# Shaping an antibody against a VapC45 PIN-like protein

How does a binder cover a largely helical surface where aromatic and aliphatic side chains lie among charged ones? Burying nonpolar groups is favorable, but charges stripped of water need new partners. Here an antibody Fv faces that problem on the VapC45 PIN-like domain-containing protein from Microbacterium.

Target: MTDPRFFVDRSLGGKVIARLLRADGWDIVTMREFYGRAGDRMNDVPWITEQARLGHAILSCDGMILSNPLERAAISDYAARAFVLPTSQMTGPEQAARFIRHRAAIHDRATADSPAGFVVYESRLSRVLP

Starting design: VH: QVQLQESGPGLVKPSETLSLTCAVSGYSISGFGMLGWIRQPPGKGLEWIGSIFSGGITSYNPSLKSRVTISVDTSKNQFSLKLSSVTAADTAVYYCAGEERRSFDLDNWGQGTLVTVSS VL: QSVLTQPPSVSAAPGQKVTISCSGSSSNIGLSRVSWYQQLPGTAPKKLIYDNKKRPSGIPDRFSGSKSGTSATLGITGLQTGDEADYYCGTYGPLFKWVFGGGTKLEIK

Backbone model:
């Protein structure tokens, strides 16, 4: 079974979260690694669309990607699997610990062939898309 | 059966705009995740011109991008290419193509139409 | 100049096998799914392989694809004279940029 690759969007803590997740064995690509400086100003729909088409799951702390109509449509149309923290107020180590706490569930959901959006709470994944 | 068919003038004068239409039959154009144009100069390889995705995202070959416009008319089940300021180097067979949602490749191709740029 | 490098030509006798390479980079093949297209003389390209190794309905299993790192390979076994064609690899790079290889002419001798 091939492990999924996770795209870390720019809302998350950059190099710190990537380093910590890679140390835990996750296959990670960050916004900056993929897009360089072009990613700094990129609207959400284009990168959601592209990462979904590449088969990458999405890690974020920007809840708007699950609530805005155009971002939701991109998730649905291209079968994105998105995992979003419930707050932007976490440090990089706190973000990584939260994802690692749900490692098995996130990896399982990330391999699905259907679109999905989850909020990653301390003790559970809550599906909010579809 | 899904079919894509290019149409437009086969002869275009230098400095003018090359304009092509791709008609889609047997399938709703809104069912494609991506619609694209590819060209092939006589005796040469394939060159991607540009694509348009669901939601209106466009991407164009950097060597052509200032001259390219791709647009979709869902009411006519068609999409189009405009390539401005053409020269003899734009002489090629032009193909339209479509990618069904979640297929991740160019699934359906038109038959191609030769466009010659000549005085 | 193509971003994806293919040999300009390959040749083999009927019944033999060939491989056609497609060399890219970490920014295209290394990140994305590879497709292969067959273009018979005077015709439009036809999808031969997608998603690195999958065959569309109607493509015989003597056509195979694989991907490793930043390279992809098309394999053709049991060569027939009707396989004489141009073969192109294609993939996406960042920012929705599609790219084709330069093409490989297969000659059956």
């Amino acid at each position: 079974m091939t492990d999924p690759r996770f795209f870390v969007d720019r809302s998350l803590g950059g190099k710190v979260i990537a380093r910590l997740l890679r140390a835990d064995g996750w296959d990670i690509v960050t916004m900056r690694e993929f897009y360089g400086r072009a990613g700094d100003r990129m609207n959400d729909v284009p990168w959601i669309t592209e990462q979904a088409r590449l088969g990458h799951a999405i890690l974020s702390c920007d809840g708007m990607i699950l609530s805005n109509p155009l971002e939701r449509a991109a998730i649905s149309d291209y079968a994105a699997r998105a995992f979003v923290l419930p707050t932007s107020q976490m440090t990089g180590p706190e973000q990584a610990a939260r994802f690692i706490r749900h490692r098995a569930a996130i990896h399982d959901r990330a391999t699905a062939d259907s679109p999905a959006g989850f909020v990653v709470y301390e003790s559970r994944l809550s599906r909010v898309l579809p | 059966q899904v079919q894509l068919q290019e149409s437009g003038p086969g002869l275009v004068k230098p400095s003018e705009t090359l304009s092509l239409t791709c008609a889609v039959s047997g399938y709703s154009i809104s069912g494609f995740g991506m619609l694209g144009w590819i060209r092939q100069p006589p005796g040469k390889g394939l060159e991607w011109i540009g694509s348009i995705f669901s939601g209106g995202i466009t991407s164009y070959n950097p060597s052509l991008k200032s001259r390219v416009t791709i647009s979709v008319d869902t009411s006519k089940n068609q999409f189009s290419l405009k390539l401005s300021s053409v020269t003899a180097a734009d002489t090629a067979v032009y193909y339209c193509a479509g990618e069904e949602r979640r297929s991740f490749d160019l699934d359906n191709w038109g038959q191609g139409t030769l466009v010659t740029v000549s005085s | 100049q193509s971003v994806l490098t293919q040999p300009p030509s390959v040749s083999a006798a009927p019944g033999q096998k060939v491989t056609i390479s497609c060399s890219g980079s970490s920014s295209n093949i290394g990140l994305s799914r590879v497709s292969w297209y067959q273009q018979l003389p005077g015709t439009a390209p036809k999808k031969l392989i997608y998603d690195n190794k999958k065959r569309p309905s109607g493509i015989p299993d003597r056509f195979s694809g694989s991907k490793s790192g930043t390279s992809a390979t098309l394999g053709i076994t049991g060569l027939q004279t009707g396989d004489e064609a141009d073969y192109y690899c294609g993939t996406y790079g960042p920012l929705f940029k599609w790219v084709f290889g330069g093409g490989t002419k297969l000659e059956i001798k």

All structures and binding outcomes here are computed, with no measurements behind them. H: and L: mark the antibody's heavy and light chains, each numbered sequentially; target residues have no prefix. Each candidate is built from and compared with the template, the best design so far.

## L:Pro94→Tyr

L:Pro94 rests against Phe34. Does tyrosine here compromise binding?

Result: Yes, predicted binding suffers badly, and no reliable pose emerges. A bulky, rigid ring may not fit beside Phe34.

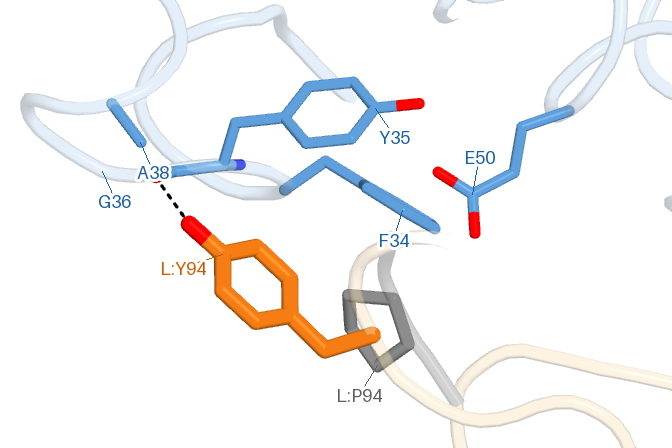
L:Pro94→Tyr, with the old side chain gray, the new one orange, and target residues including Phe34 and Tyr35 blue. Each close-up shows one of several predicted models, with close polar atoms joined by dashes; only those that persist from model to model count as bonds in the text.

## H:Ile57→Phe + H:Arg101→Tyr + L:Phe96→Asp

H:Ile57 touches Val45, Pro46 and Thr49, H:Arg101 forms a salt bridge with Asp77, and L:Phe96 covers Pro46, Thr49 and Glu50. Should you expect these changes to boost binding?

Result: No, expect a steep decline. The complex cannot be modelled convincingly. Losing the salt bridge or placing a carboxylate near Glu50 could each contribute.

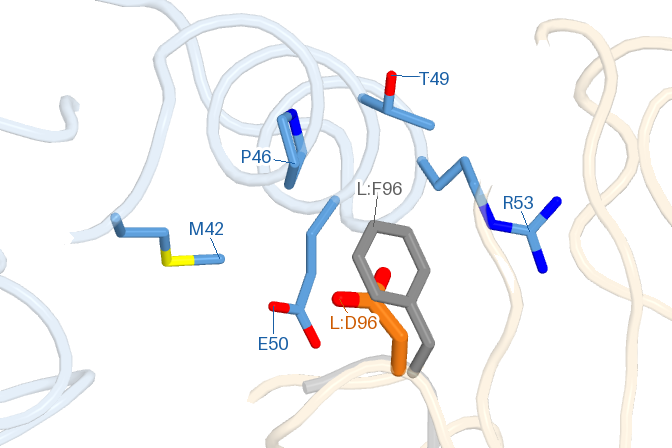
L:Phe96→Asp, overlaid on the template's pose, near Pro46, Thr49 and Glu50.

## L:Phe96→Val

Besides packing with its ring, L:Phe96 hydrogen-bonds to Glu50 through its backbone. Would valine be worth keeping?

Result: No, predicted binding falls sharply, leaving the pose uncertain. Valine is nonpolar but probably too short to cover Pro46, Thr49 and Glu50.

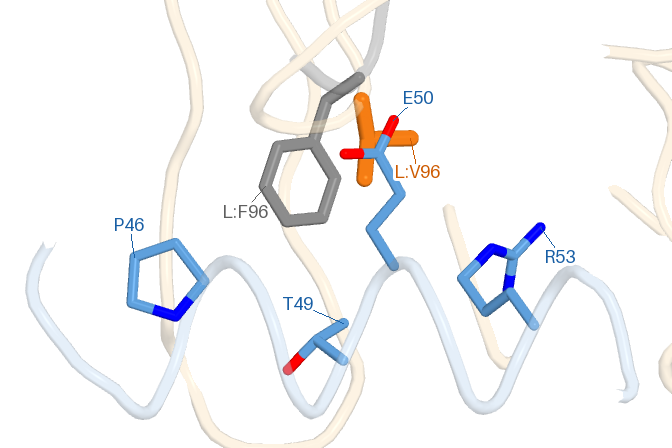
L:Phe96→Val beside Pro46, Thr49, Glu50 and Arg53.

## H:Met34→Gln

H:Met34 only grazes Arg53. Is the glutamine candidate a poorer binder than the template?

Result: No, it is a better predicted binder and becomes the template. Glutamine also just brushes Arg53. Elsewhere, H:Arg102 gains a hydrogen bond to the Asp77 backbone and L:Leu31 reaches Arg5, while some contacts with Tyr78 and Val45 disappear. A polar amide may suit the charged neighborhood, though its own contacts do not explain the gain.

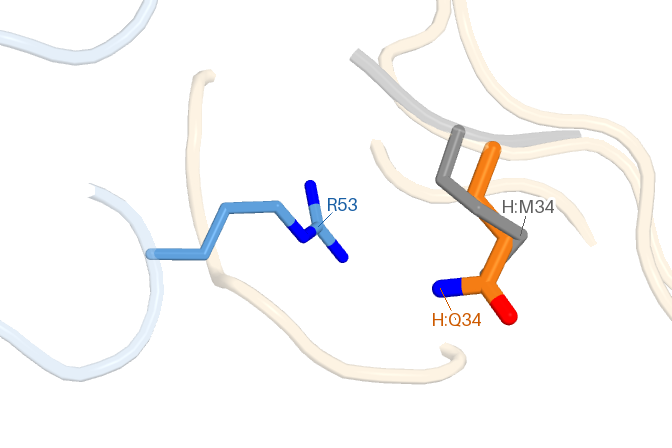
H:Met34→Gln near Arg53.

## H:Ser54→Asn

H:Ser54 hydrogen-bonds to Tyr78. Does asparagine compromise binding?

Result: No, it roughly matches the template in predicted binding, and is not kept. Asparagine makes only glancing contact with Tyr78, suggesting that the serine's hydrogen bond is dispensable.

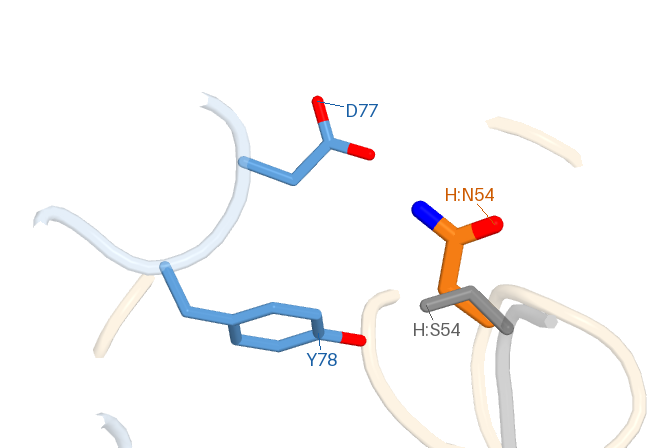
H:Ser54→Asn near Asp77 and Tyr78.

## L:Arg33→Gln

L:Arg33 hydrogen-bonds to the backbone of Arg53. Should you expect glutamine to boost binding?

Result: No, expect a large decline, with no dependable pose. Arginine's reach and positive charge probably suit that backbone carbonyl better than a shorter, neutral amide does.

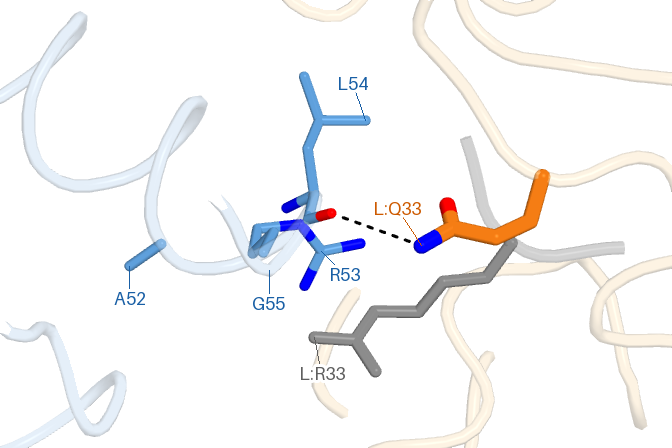
L:Arg33→Gln beside Ala52, Arg53 and Leu54.

## H:Ser54→Thr + L:Leu31→Ile + L:Arg33→Tyr

H:Ser54 bonds to Tyr78, L:Leu31 nestles against Arg5, Phe34 and His56, and L:Arg33 engages the Arg53 backbone. Would these changes be worth keeping?

Result: No, predicted binding drops heavily, and the new contacts are unresolved. Removing L:Arg33 is the likeliest cause, given how glutamine fares there.

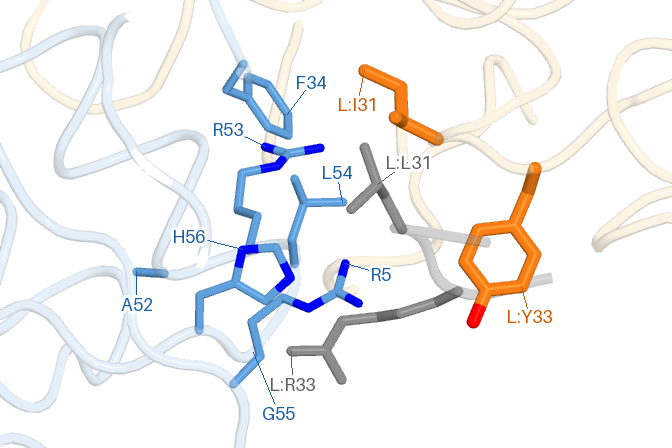
L:Leu31→Ile + L:Arg33→Tyr near Arg5, Phe34, Arg53 and His56.

## H:Gly33→Arg + H:Phe53→Trp + L:Leu31→Ile

H:Gly33 skims Arg53 and Tyr78, H:Phe53 lies against Arg53, and L:Leu31 contacts Arg5, Phe34 and His56. Is this candidate a poorer binder?

Result: Yes, a far poorer one is predicted, without a credible pose. Two larger side chains may crowd Arg53, although the isoleucine could also be responsible.

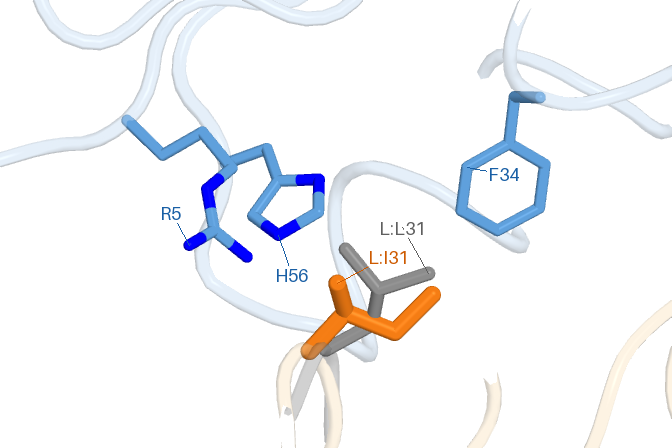
L:Leu31→Ile, overlaid on the template's pose, near Arg5, Phe34 and His56.

## H:Ser54→Gln + L:Arg33→Trp + L:Tyr92→Asp

All three original residues make hydrogen bonds: H:Ser54 to Tyr78, L:Arg33 to the Arg53 backbone, and L:Tyr92 to Arg53. Does replacing them compromise binding?

Result: Yes, severely, according to the prediction, which finds no settled pose. Losing L:Arg33 may be enough to explain this, so the other changes cannot be judged separately.

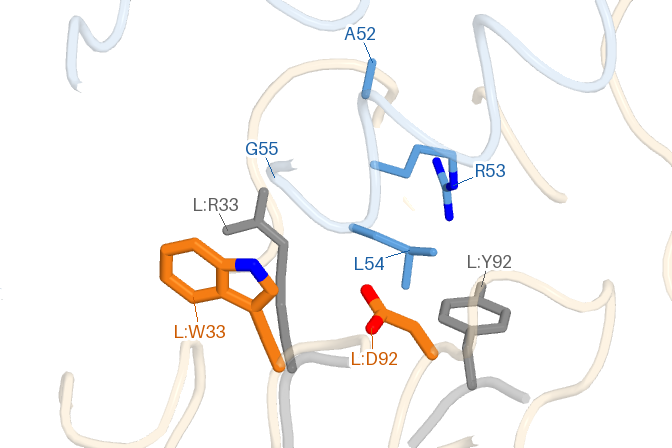
L:Arg33→Trp + L:Tyr92→Asp, overlaid on the template's pose, near Ala52, Arg53 and Leu54.

## H:Gln34→Asp + H:Phe53→Arg + H:Glu99→Gln

These positions converge on Arg53: H:Gln34 brushes it, H:Phe53 packs against it, and H:Glu99 pairs with its charge. Should you expect a boost?

Result: No, expect much weaker binding and no clear pose. The new arginine may repel Arg53, and the aspartate may be poorly placed to compensate.

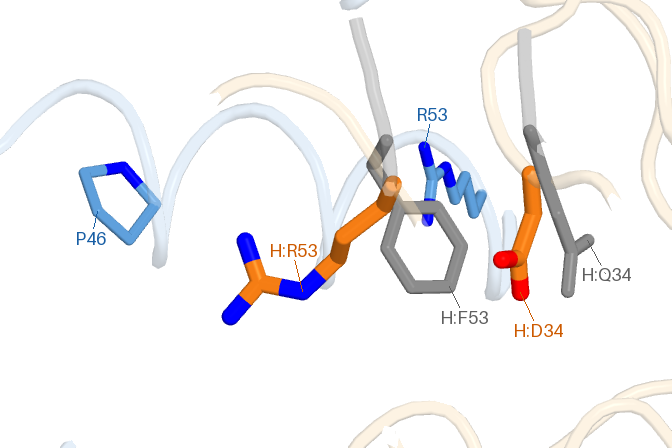
H:Phe53→Arg + H:Gln34→Asp near Pro46 and Arg53.

## L:Leu31→Phe + L:Leu95→Val

L:Leu31 touches Arg5, Phe34 and His56, while L:Leu95 touches Tyr35 and bonds to Glu50 through its backbone. Would this pair be worth keeping?

Result: No, computed binding declines steeply, with no trustworthy pose. Both replacements remain nonpolar, suggesting that shape matters at one or both positions.

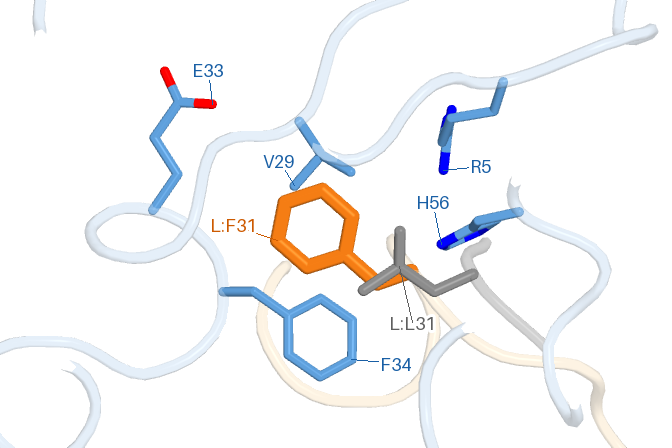
L:Leu31→Phe near Arg5, Phe34 and His56.

## H:Gly55→Ile

H:Gly55 has no consistent contact with the target. Is the isoleucine candidate a poorer binder?

Result: No, it is predicted to be about equivalent, and the template stays. Isoleucine meets Val45 and Thr49, but H:Ile57 loses Thr49, so the gain and loss may cancel.

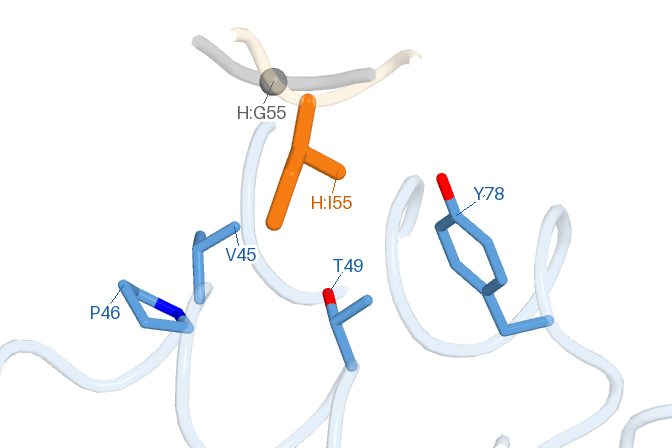
H:Gly55→Ile near Val45, Pro46 and Thr49.

## H:Phe104→Tyr + L:Pro94→Lys + L:Phe96→Gln

H:Phe104 leans on Arg53, L:Pro94 on Phe34, and L:Phe96 on Pro46, Thr49 and Glu50. Do these more polar replacements compromise binding?

Result: Yes, predicted binding is far weaker, and the pose is undetermined. Losing the L:Phe96 ring is a plausible cause, since valine alone is so costly there.

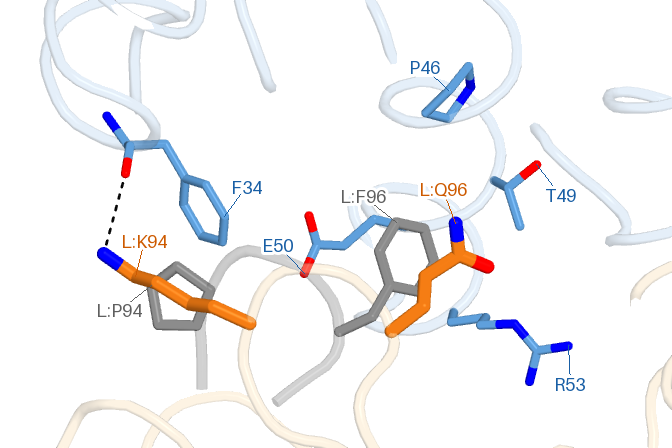
L:Phe96→Gln + L:Pro94→Lys near Phe34, Pro46, Thr49 and Glu50.

## H:Arg101→Lys + L:Pro94→Arg

In the current template, H:Arg101 has no stable target contact, while L:Pro94 touches Phe34. Should you expect these changes to boost binding?

Result: Yes, a boost is predicted, and this candidate becomes the template. H:Lys101 forms a salt bridge with Asp77, and L:Arg94 packs against Phe34 while hydrogen-bonding to its backbone. The heavy chain gains contacts with Tyr78, although others go, including that of H:Phe104 with Arg53. Either flexible side chain may help by combining packing with a polar bond; neither is tested alone.

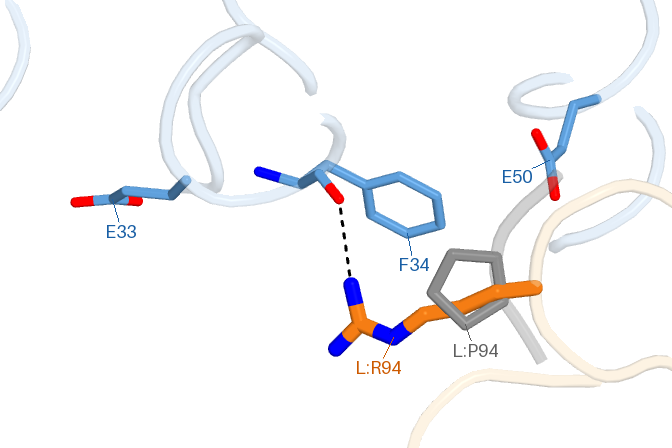
L:Pro94→Arg near Glu33, Phe34 and Glu50.

## H:Phe53→Leu + H:Asp105→Gly + L:Trp98→Tyr

H:Phe53 contacts Arg53 and Tyr78, whereas H:Asp105 and L:Trp98 lack lasting target contacts. Would these changes be worth keeping?

Result: Yes, predicted binding improves greatly, and all three enter the template. H:Leu53 still packs against Arg53, and the other two still make no steady contact. L:Ser32 now meets Leu54 and H:Arg102 meets Ala79. L:Leu95 loses Tyr35, and the salt bridges from H:Glu99 to Arg53 and L:Lys54 to Asp113 disappear. Smaller side chains may let the loops settle differently, but the contacts neither explain so large a gain nor single out one change.

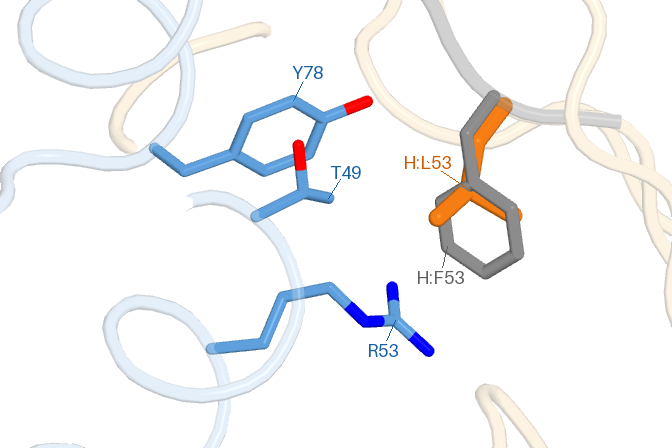
H:Phe53→Leu near Thr49, Arg53 and Tyr78.

## H:Leu53→Trp + L:Gly30→Gln + L:Ser32→Phe

H:Leu53 lies against Arg53, L:Gly30 scarcely reaches Arg5, and L:Ser32 touches Leu54. Is this candidate a poorer binder?

Result: Yes, it is predicted to be much poorer, with no reliable pose. Every change adds bulk, so crowding is plausible.

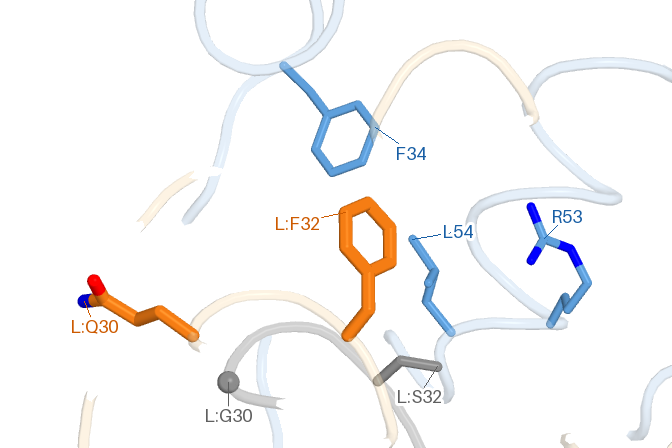
L:Ser32→Phe + L:Gly30→Gln near Phe34, Arg53 and Leu54.

## The resulting design

The best design carries H:Met34→Gln + H:Phe53→Leu + H:Arg101→Lys + H:Asp105→Gly + L:Pro94→Arg + L:Trp98→Tyr. It is predicted to bind far better than the start, through a confidently modelled interface.

Final design: VH: QVQLQESGPGLVKPSETLSLTCAVSGYSISGFGQLGWIRQPPGKGLEWIGSILSGGITSYNPSLKSRVTISVDTSKNQFSLKLSSVTAADTAVYYCAGEEKRSFGLDNWGQGTLVTVSS VL: QSVLTQPPSVSAAPGQKVTISCSGSSSNIGLSRVSWYQQLPGTAPKKLIYDNKKRPSGIPDRFSGSKSGTSATLGITGLQTGDEADYYCGTYGRLFKYVFGGGTKLEIK

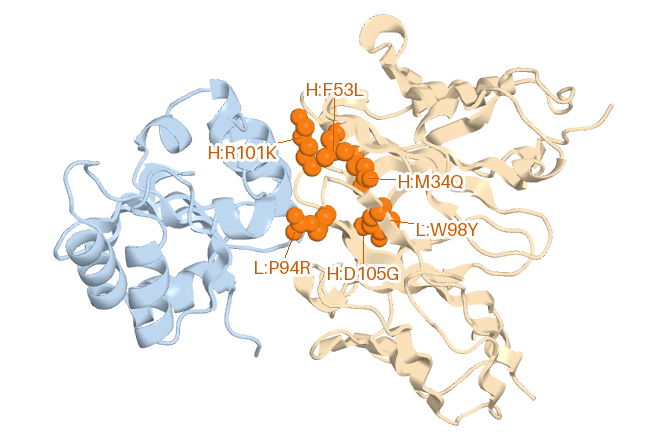
The whole final complex, with the target pale blue, the binder pale orange, and side chains that differ from the start as orange spheres.

## What this target wants

The predictions most clearly favor a broad nonpolar ring at L:96, covering Pro46, Thr49 and Glu50, and arginine at L:33, bonding to the Ala52 and Arg53 backbones despite nearby Arg81. They also prefer glutamine to methionine at H:34. Single changes support all three.

Grouped changes point less directly to leucine at H:53 against Arg53 and at L:31 against Phe34, and to long positive side chains at H:101 for Asp77 and L:94 for the Phe34 backbone. Smaller residues at H:105 and L:98 accompany the largest gain. H:Arg102 contacts Ser76, Asp77, Ala79 and Pro115, but is never varied.

H:54 tolerates asparagine and H:55 isoleucine, without predicted benefit. The predictions disfavor giving up L:Arg33 or L:Phe96, placing tyrosine at L:94 and, less certainly, adding bulky rings at H:53, L:31 or L:32.